# Fitting an antibody to the aromatic and charged surface of a DUF1292 protein

This site posed a problem of mixed chemistry: an exposed tryptophan and phenylalanine lay among acidic and basic side chains. Covering such rings is generally favorable, but stripping water from nearby charges is costly unless they gain polar partners. The target was a DUF1292 domain-containing protein from Paenibacillus, possibly just one domain of it, and the binder was an antibody Fv. Every structure and outcome here was computed, and nothing was measured in a laboratory.

Target sequence: MIAYGGTELKELRFERMEARIEPRDEQWIDVEVRFRLADGSVPPEGFEELSALLICTHDGEIFDIVPQDEGRDCEFRFTESEKQQLRSFYEREVRHRIG

Starting antibody: VH: EVQLVESGAEVKKPGSSVKVSCKASGYSFDAGLLHWVRQAPGQGLEWMGGIVLIIGWTYYAQKFQGRVTITADESTSTAYMELSSLRSEDTAVYYCARWIPRKHYVSEVWGQGTTVTVSS VL: QSALTQPASVSGSLGQSVTISCTGTSSDVGGLVSVSWYQQHPGKAPNLMIYETNRISGVSNRFSGSKSGNTASLTISGLQAEDEADYYCSSLDRSLLWVFGGGTKLTVL

Predicted structure:
């Protein structure tokens, strides 16, 4: 994860990912991904409950992937490696459930 | 704070091509839609197309399909719009903009616009 | 893709209210989606004012948006001289295709 305005990079590895699909409106579907962090991965200081929000179209296309703390927007972004882990999980286990 | 800076004004001949650049400064060239809107003198706004930055997929208005190509280079935080087979009616100001629909807010930033003049 | 129809011009006196309409085609699936309103002063880039019915941060509460079926409306109350500008609606459809309305010139009398 990368803090806004920060220079420190902390790579996370996700495991045991689970998704909750929640329609937002006629345009967007929110896919909340919860997970455990693999050994050696720790979130940035001050996080209470890290999760990921995938903002998707109703056709199942991913528009954005963002971190959340306690289900709320936070001042961090995922690295490309972290986004790839979340995208791979989504394509494998979640996308077919959107329709 | 994000700013979009576009390339300088251009004068082109009919039948040629133009490639306008749009460079993001600051964070987040990795999220949302980066899209292009043009405005001919005294005319309205006309959406040309865009690129969804996280997946790299492009979407084009039917009017421009086959003439416009939108690309993005994440390593330089720069997007490009190339319009081919230019005609006098392509004389316009070309804007880039970035749009992000977060759960609780929407963010949009516009470039300053690039004037393209097509004349013989 | 949908066309959006706006009146070419509207006018109002200082301190009054005006409403600008934006109408899409009813043949689109589910009506207008992700409607936005933009303000543009001469020589400047457009400025996003309203997304759906939500004002963008920093936009005066004199501006409000509403949507019913295939018609969206922008209402500007308490008209001021600086409100004289061009106003555009836009729609982002479910296929991620944008369209702008033709624009409305607001004249403040």
């Amino acid at each position: 994860m990368i803090a806004y305005g920060g220079t420190e990079l902390k790579e996370l590895r996700f495991e045991r990912m689970e998704a909750r699909i929640e329609p937002r409106d006629e345009q967007w579907i929110d896919v909340e991904v919860r997970f455990r962090l693999a050994d050696g991965s720790v979130p940035p200081e001050g996080f209470e409950e890290l999760s990921a929000l995938l903002i998707c179209t109703h056709d199942g296309e991913i528009f954005d992937i963002v971190p959340q703390d306690e289900g709320r927007d936070c001042e961090f972004r995922f690295t490309e490696s972290e986004k790839q882990q979340l995208r791979s999980f989504y394509e494998r286990e979640v996308r077919h459930r959107i329709g | 704070e994000v700013q979009l800076v576009e390339s300088g004004a251009e004068v082109k001949k009919p039948g040629s091509s133009v490639k306008v650049s749009c460079k993001a400064s600051g964070y987040s060239f990795d999220a949302g839609l980066l899209h292009w809107v043009r405005q001919a003198p005294g005319q309205g706004l006309e959406w040309m197309g865009g690129i969804v930055l996280i997946i790299g997929w492009t979407y084009y208005a039917q009017k421009f399909q086959g003439r416009v190509t939108i690309t993005a280079d994440e390593s330089t935080s720069t997007a490009y719009m190339e319009l081919s087979s230019l005609r006098s009616e392509d004389t316009a100001v070309y804007y880039c903009a970035r749009w992000i629909p977060r759960k609780h807010y929407v963010s949009e930033v516009w470039g300053q616009g690039t004037t393209v003049t097509v004349s013989s | 893709q949908s066309a959006l129809t706006q009146p070419a011009s509207v006018s109002g006196s200082l301190g009054q209210s005006v409403t600008i309409s934006c109408t899409g085609t009813s043949s689109d699936v589910g009506g207008l989606v992700s409607v936005s309103w933009y303000q543009q002063h001469p020589g400047k880039a457009p400025n996003l004012m309203i997304y759906e019915t939500n004002r963008i941060s920093g936009v005066s509460n004199r501006f409000s948006g509403s949507k019913s079926g295939n018609t969206a409306s922008l209402t500007i109350s308490g008209l001021q001289a600086e409100d004289e500008a061009d106003y555009y609606c836009s729609s982002l459809d479910r296929s991620l295709l944008w369209v702008f309305g033709g624009g409305t010139k607001l004249t403040v009398l």

The prefixes H: and L: mark the antibody's heavy and light chains, and unprefixed residues belong to the target. Numbering is sequential along each chain and follows no antibody scheme. Each variant was made from, and compared with, the best design so far, called the reference. Initially, that was the starting antibody.

## Aspartate in place of H:Lys103

H:Lys103, in CDR-H3, rested against Leu53. With aspartate there, the modelled interface deteriorated, and the reference was kept. No reliable pose emerged, but a short, negative side chain probably could not reproduce the packing of lysine's long hydrocarbon stem.

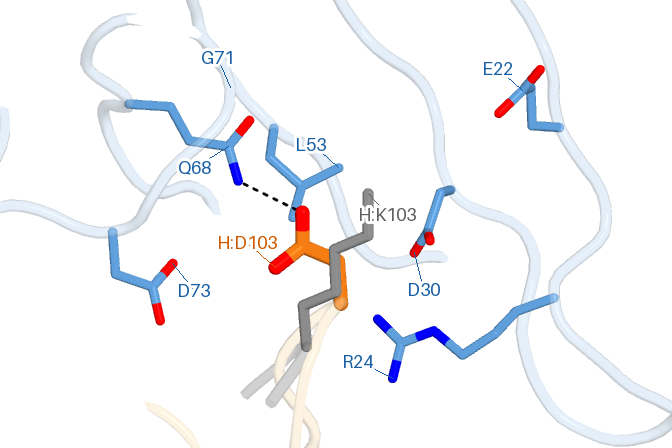
Aspartate (orange) in place of H:Lys103 (gray), with target residues including Glu22, Arg24, Leu53 and Asp73 in blue. Here and below, any dashes link polar atoms that lie close in one sampled model; the text follows the consensus of the predictions, so the two can differ.

## Asparagine in place of L:Arg94

In CDR-L3, L:Arg94 formed a salt bridge with Glu26. The swap to asparagine was disfavored by the calculation and dropped. The complex could not be modelled with confidence, though asparagine plausibly lacked the reach and charge to engage this acidic target loop.

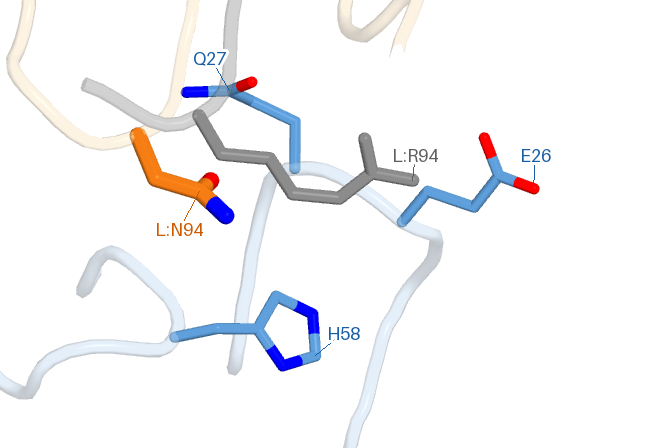
Asparagine in place of L:Arg94, with Glu26, Gln27 and His58.

## Glutamate in place of H:Ile54

H:Ile54, in CDR-H2, lay against Phe63, Asp64, Ile65 and Lys83, with a backbone hydrogen bond to Arg87. Glutamate left predicted binding about the same, so isoleucine stayed. The new side chain still touched Phe63 and Ile65 and formed salt bridges with Lys83 and Arg87, but it also approached the negative Asp64. Attraction and repulsion may have cancelled.

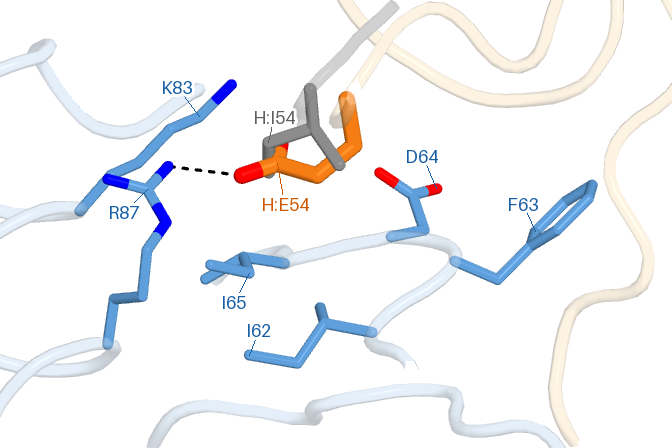
Glutamate in place of H:Ile54, with Phe63, Asp64, Ile65, Lys83 and Arg87.

## Phenylalanine in place of H:Trp99

H:Trp99, in CDR-H3, contacted both Trp28 and Phe63. With phenylalanine, the modelled interface improved, and this variant became the reference.

The smaller ring kept both partners and may have fitted them more comfortably. Elsewhere, H:His104 gained a hydrogen bond to the Gly71 backbone, while the salt bridges from H:Asp30 to Arg77 and from L:Arg94 to Glu26 disappeared. The swap's effects thus extended beyond its own position.

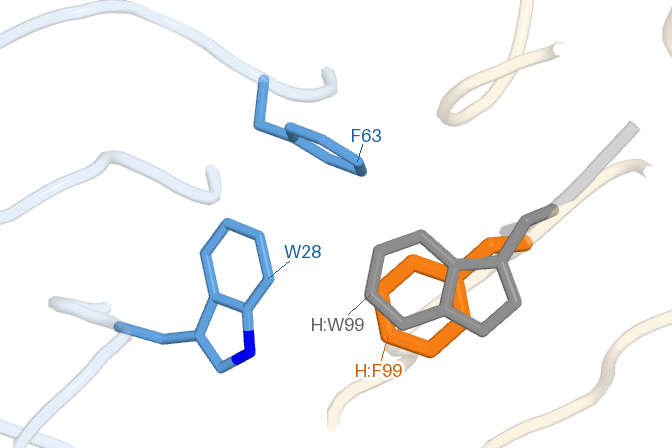
Phenylalanine in place of H:Trp99, with Trp28 and Phe63.

## Serine in place of L:Arg94

L:Arg94 now made a hydrogen bond to the Glu26 backbone. Serine was predicted to diminish binding and was not kept. It found a hydrogen bond to Asp59 instead, but L:Val33 lost touch with Glu26, H:Ile54 with Ile62, and H:His104 with Gly71. The new bond apparently did not repay those losses.

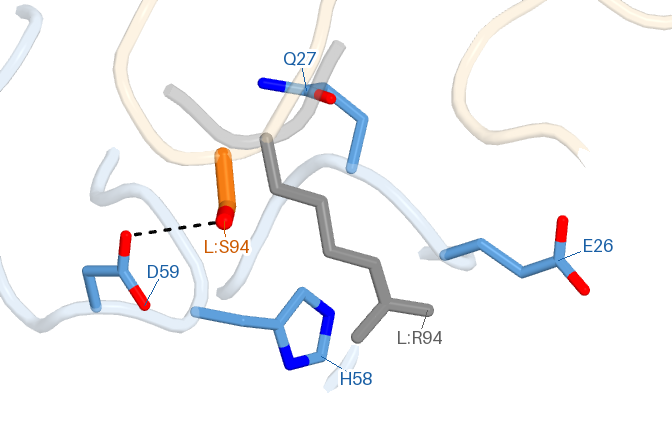
Serine in place of L:Arg94, with Glu26, Gln27, His58 and Asp59.

## Tyrosine in place of L:Leu92

L:Leu92, in CDR-L3, nestled against Gln27 and Trp28. The calculation disfavored tyrosine, leaving the reference unchanged. The resulting pose was uncertain, but a long, rigid ring may have been too much for a space that accommodated leucine.

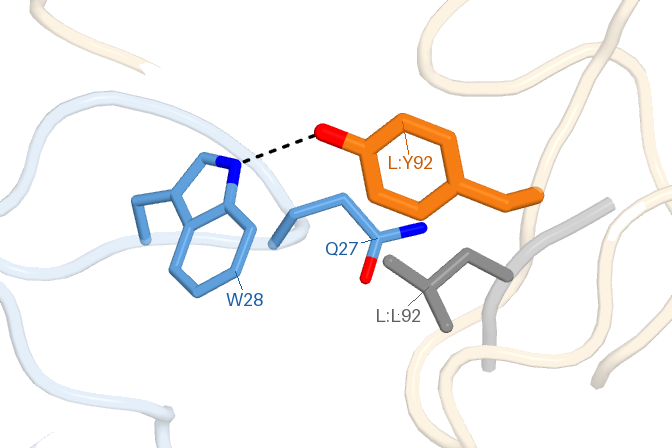
Tyrosine in place of L:Leu92, with Gln27 and Trp28.

## Tyrosine in place of L:Arg94

This swap put an aromatic ring where arginine had bonded to the Glu26 backbone. It was expected to hurt binding, and arginine remained. There was no dependable pose to inspect. Since asparagine, serine and tyrosine all fell short despite their different sizes, the position probably benefited from flexible reach combined with positive charge.

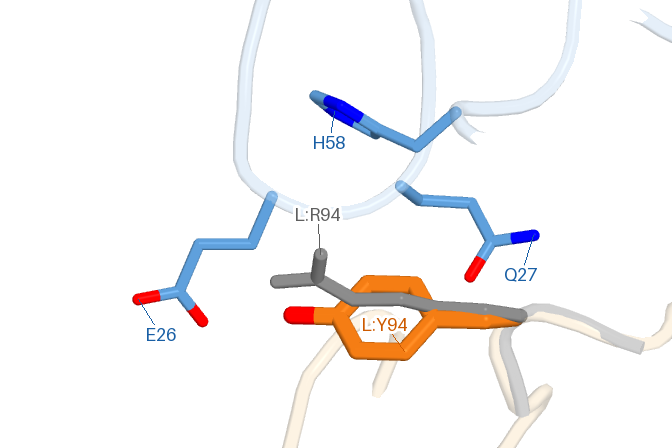
Tyrosine in place of L:Arg94, with Glu26, Gln27 and His58.

## Glutamate in place of H:Leu33

H:Leu33, in CDR-H1, helped cover Phe63. With glutamate, the modelled interface deteriorated sharply, and the variant was set aside. The antibody could not be placed reliably. A likely cause was the cost of pressing a carboxylate against a nonpolar ring that could not replace its surrounding water.

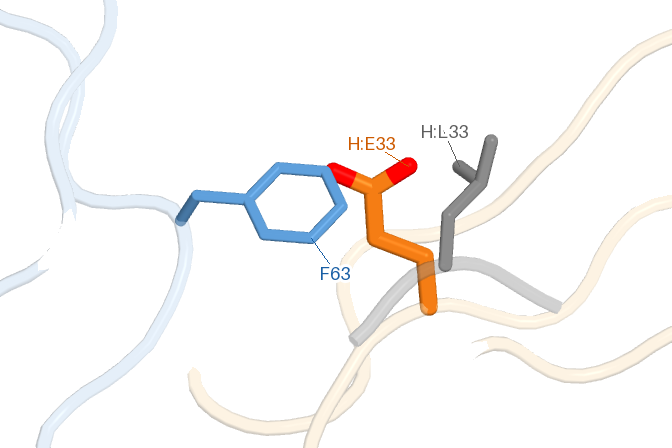
Glutamate in place of H:Leu33, overlaid on the reference pose, with Phe63.

## Serine in place of L:Asp93

L:Asp93, in CDR-L3, met Gln27 through a backbone hydrogen bond. Serine made little difference to the prediction and was not adopted. The bond survived, which probably explained the tolerance, since main-chain contacts need not depend on the side chain. Elsewhere, H:Asp30 regained its salt bridge with Arg77, and H:His104 lost its bond to Gly71.

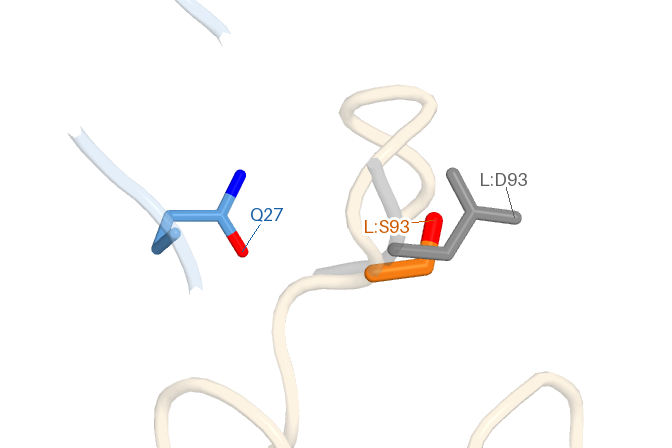
Serine in place of L:Asp93, with Gln27.

## Phenylalanine in place of H:Gly32

H:Gly32, in CDR-H1, only grazed Phe63 and Asp64. Phenylalanine was strongly disfavored by the calculation, so glycine stayed. No trustworthy pose was obtained. Sparse contact need not mean spare room: glycine may have let the loop approach closely, or adopt a shape that other residues resist.

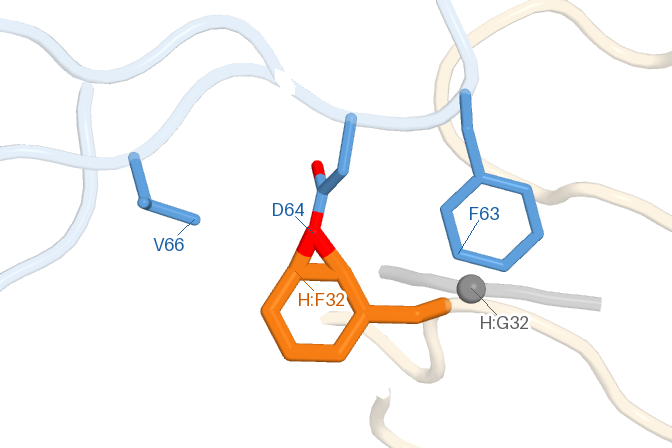
Phenylalanine in place of H:Gly32, with Phe63, Asp64 and Val66.

## Serine in place of H:Ala31

The neighboring H:Ala31 made only glancing contact with Asp64. Serine was predicted to boost binding greatly, and this variant became the reference.

The added hydroxyl formed a hydrogen bond with Asp64, probably satisfying the carboxylate while adding very little bulk. L:Arg94 also recovered its salt bridge with Glu26, although H:Ile54 lost contact with Ile62 and H:Phe99 with Phe63.

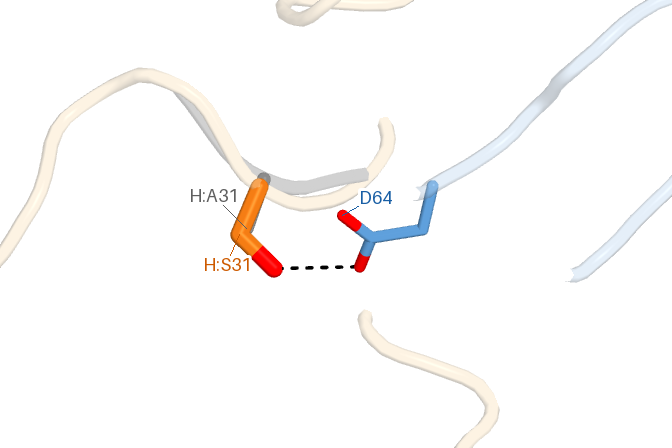
Serine in place of H:Ala31, with Asp64.

## Histidine in place of H:Gly32

In the new reference, H:Gly32 still just brushed Phe63 and Asp64. Histidine was expected to hurt binding severely and was discarded. Its pose was too uncertain to interpret. A polar ring had now fared like a nonpolar one, suggesting a limit set by space or backbone shape.

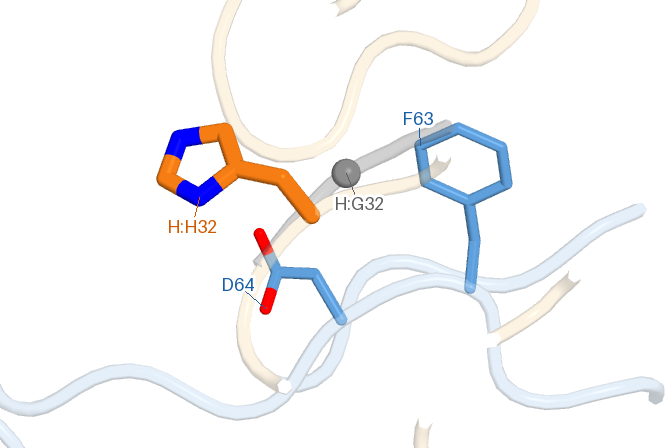
Histidine in place of H:Gly32, overlaid on the reference pose, with Phe63 and Asp64.

## Tyrosine in place of L:Ser34

L:Ser34, in CDR-L1, touched Gln27 and hydrogen-bonded to it. The modelled interface deteriorated markedly with tyrosine, and the reference stood.

Yet tyrosine lay against Asp25, Gln27 and Trp28 and formed hydrogen bonds with Asp25 and Trp28. Its neighbor L:Val33, however, lost contact with Glu26 and Gln27. The ring may have won its own contacts by disturbing the fit between the two loops.

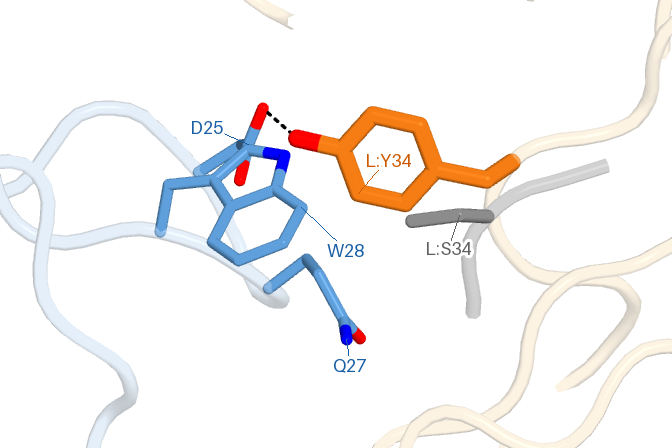
Tyrosine in place of L:Ser34, with Asp25, Gln27 and Trp28.

## Valine in place of H:Pro101

H:Pro101, in CDR-H3, sat against Trp28 and Phe63 and had a backbone hydrogen bond to Arg24. Valine was favored by the calculation and carried forward into the reference.

It gave up the Arg24 bond but kept both rings and also reached Ile55. H:Phe99 returned to Phe63, and backbone hydrogen bonds formed from H:Gly32 to Asp64 and from H:Ile54 to Arg87. A branched side chain on a less constrained backbone may have seated the heavy chain more snugly.

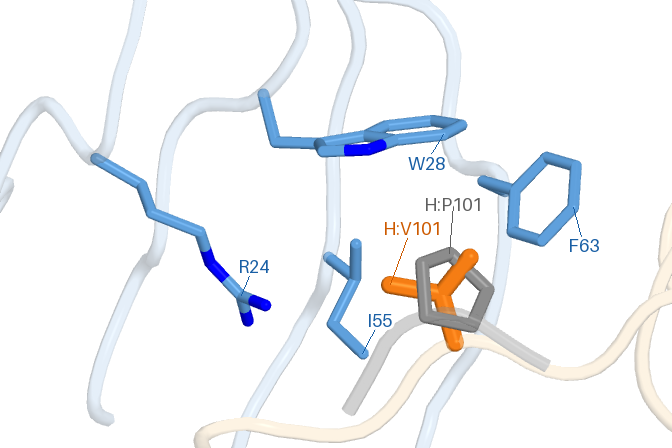
Valine in place of H:Pro101, with Arg24, Trp28, Ile55 and Phe63.

## Glycine in place of L:Ser34

This swap removed the serine side chain, which still hydrogen-bonded to Gln27. Predicted binding was essentially unchanged, and serine was retained. Glycine made no persistent target contact, and L:Leu92 lost touch with Gln27. The serine's bond therefore seemed dispensable, pointing to bulk as the earlier trouble with tyrosine.

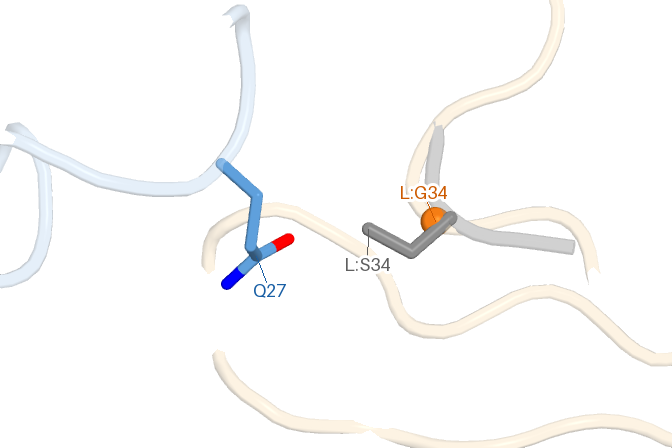
Glycine in place of L:Ser34, with Gln27.

## Tyrosine in place of H:Arg102

H:Arg102, in CDR-H3, formed a salt bridge with Asp64, lay along Val66 and Asp73, and made a backbone hydrogen bond to Arg24. Tyrosine was predicted to diminish binding greatly and was rejected. It preserved the Arg24 and Asp73 contacts but lost Asp64 and Val66. Arginine probably did two jobs here, pairing a charge with its tip and packing with its stem.

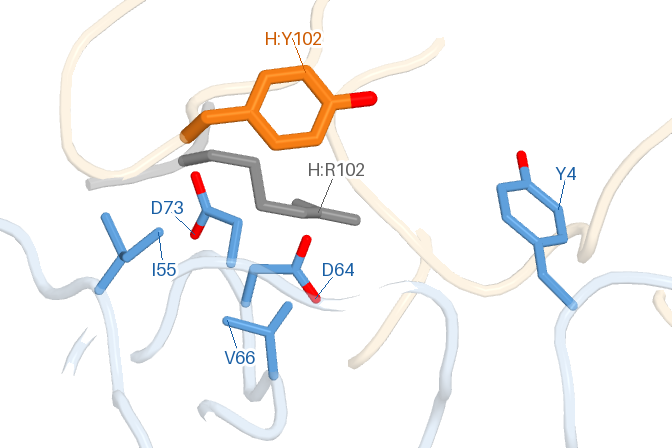
Tyrosine in place of H:Arg102, with Tyr4, Ile55, Asp64, Val66 and Asp73.

## Asparagine in place of L:Tyr51

The framework residue L:Tyr51 hydrogen-bonded to Trp28. Asparagine was neither favored nor disfavored by the calculation, so tyrosine stayed. The shorter residue had no consistent contact with the target, and the bond from L:Ser34 to Gln27 vanished too. Both bonds may have offered little advantage over bonds to water.

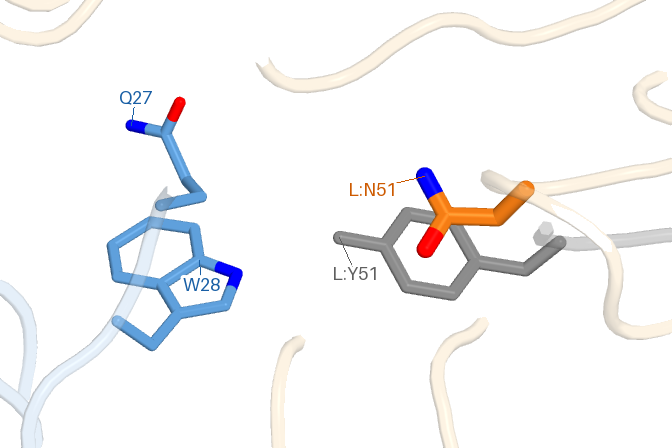
Asparagine in place of L:Tyr51, with Gln27 and Trp28.

## The resulting antibody

The best design overall combined phenylalanine in place of H:Trp99, serine in place of H:Ala31 and valine in place of H:Pro101, with an unchanged light chain. The calculation favored it over the start by a wide margin, and its interface was predicted with confidence.

Final antibody: VH: EVQLVESGAEVKKPGSSVKVSCKASGYSFDSGLLHWVRQAPGQGLEWMGGIVLIIGWTYYAQKFQGRVTITADESTSTAYMELSSLRSEDTAVYYCARFIVRKHYVSEVWGQGTTVTVSS VL: QSALTQPASVSGSLGQSVTISCTGTSSDVGGLVSVSWYQQHPGKAPNLMIYETNRISGVSNRFSGSKSGNTASLTISGLQAEDEADYYCSSLDRSLLWVFGGGTKLTVL

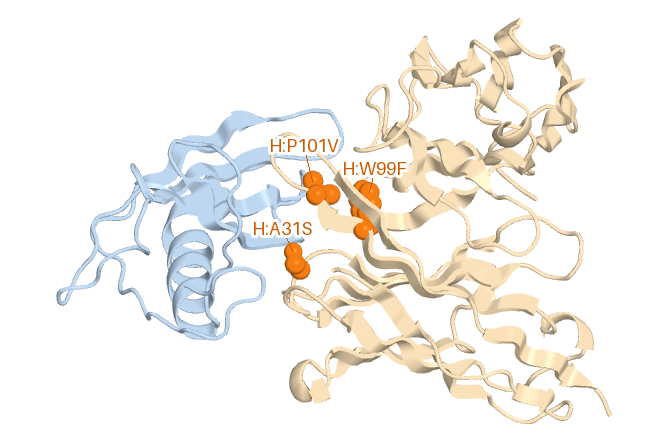
The whole final complex, with the target in pale blue, the antibody in pale orange, and the changed side chains H:Ser31, H:Phe99 and H:Val101 as orange spheres.

## What this target wanted from a binder

The predictions favored nonpolar side chains of moderate size over Trp28, Ile55 and Phe63. H:Leu33, H:Phe99, H:Val101 and L:Leu92 supplied this cover, alongside the untested H:Val52 and L:Leu96. Larger was not automatically better, as phenylalanine outperformed tryptophan at H:99.

Beside that patch, the predictions favored polar partners for Asp64: a small hydroxyl at H:31, the backbone of glycine at H:32, and a long, positive arginine at H:102. They also preferred arginine at L:94, facing Glu26, and lysine over aspartate at H:103. There was more latitude at H:54, L:51 and L:93, though only one alternative was tried at each, and L:34 tolerated losing its side chain.

The changes to avoid, by these calculations, were rings at H:32, L:34 or L:92, a carboxylate against Phe63 at H:33, and removal of the long basic side chains at H:102, H:103 or L:94.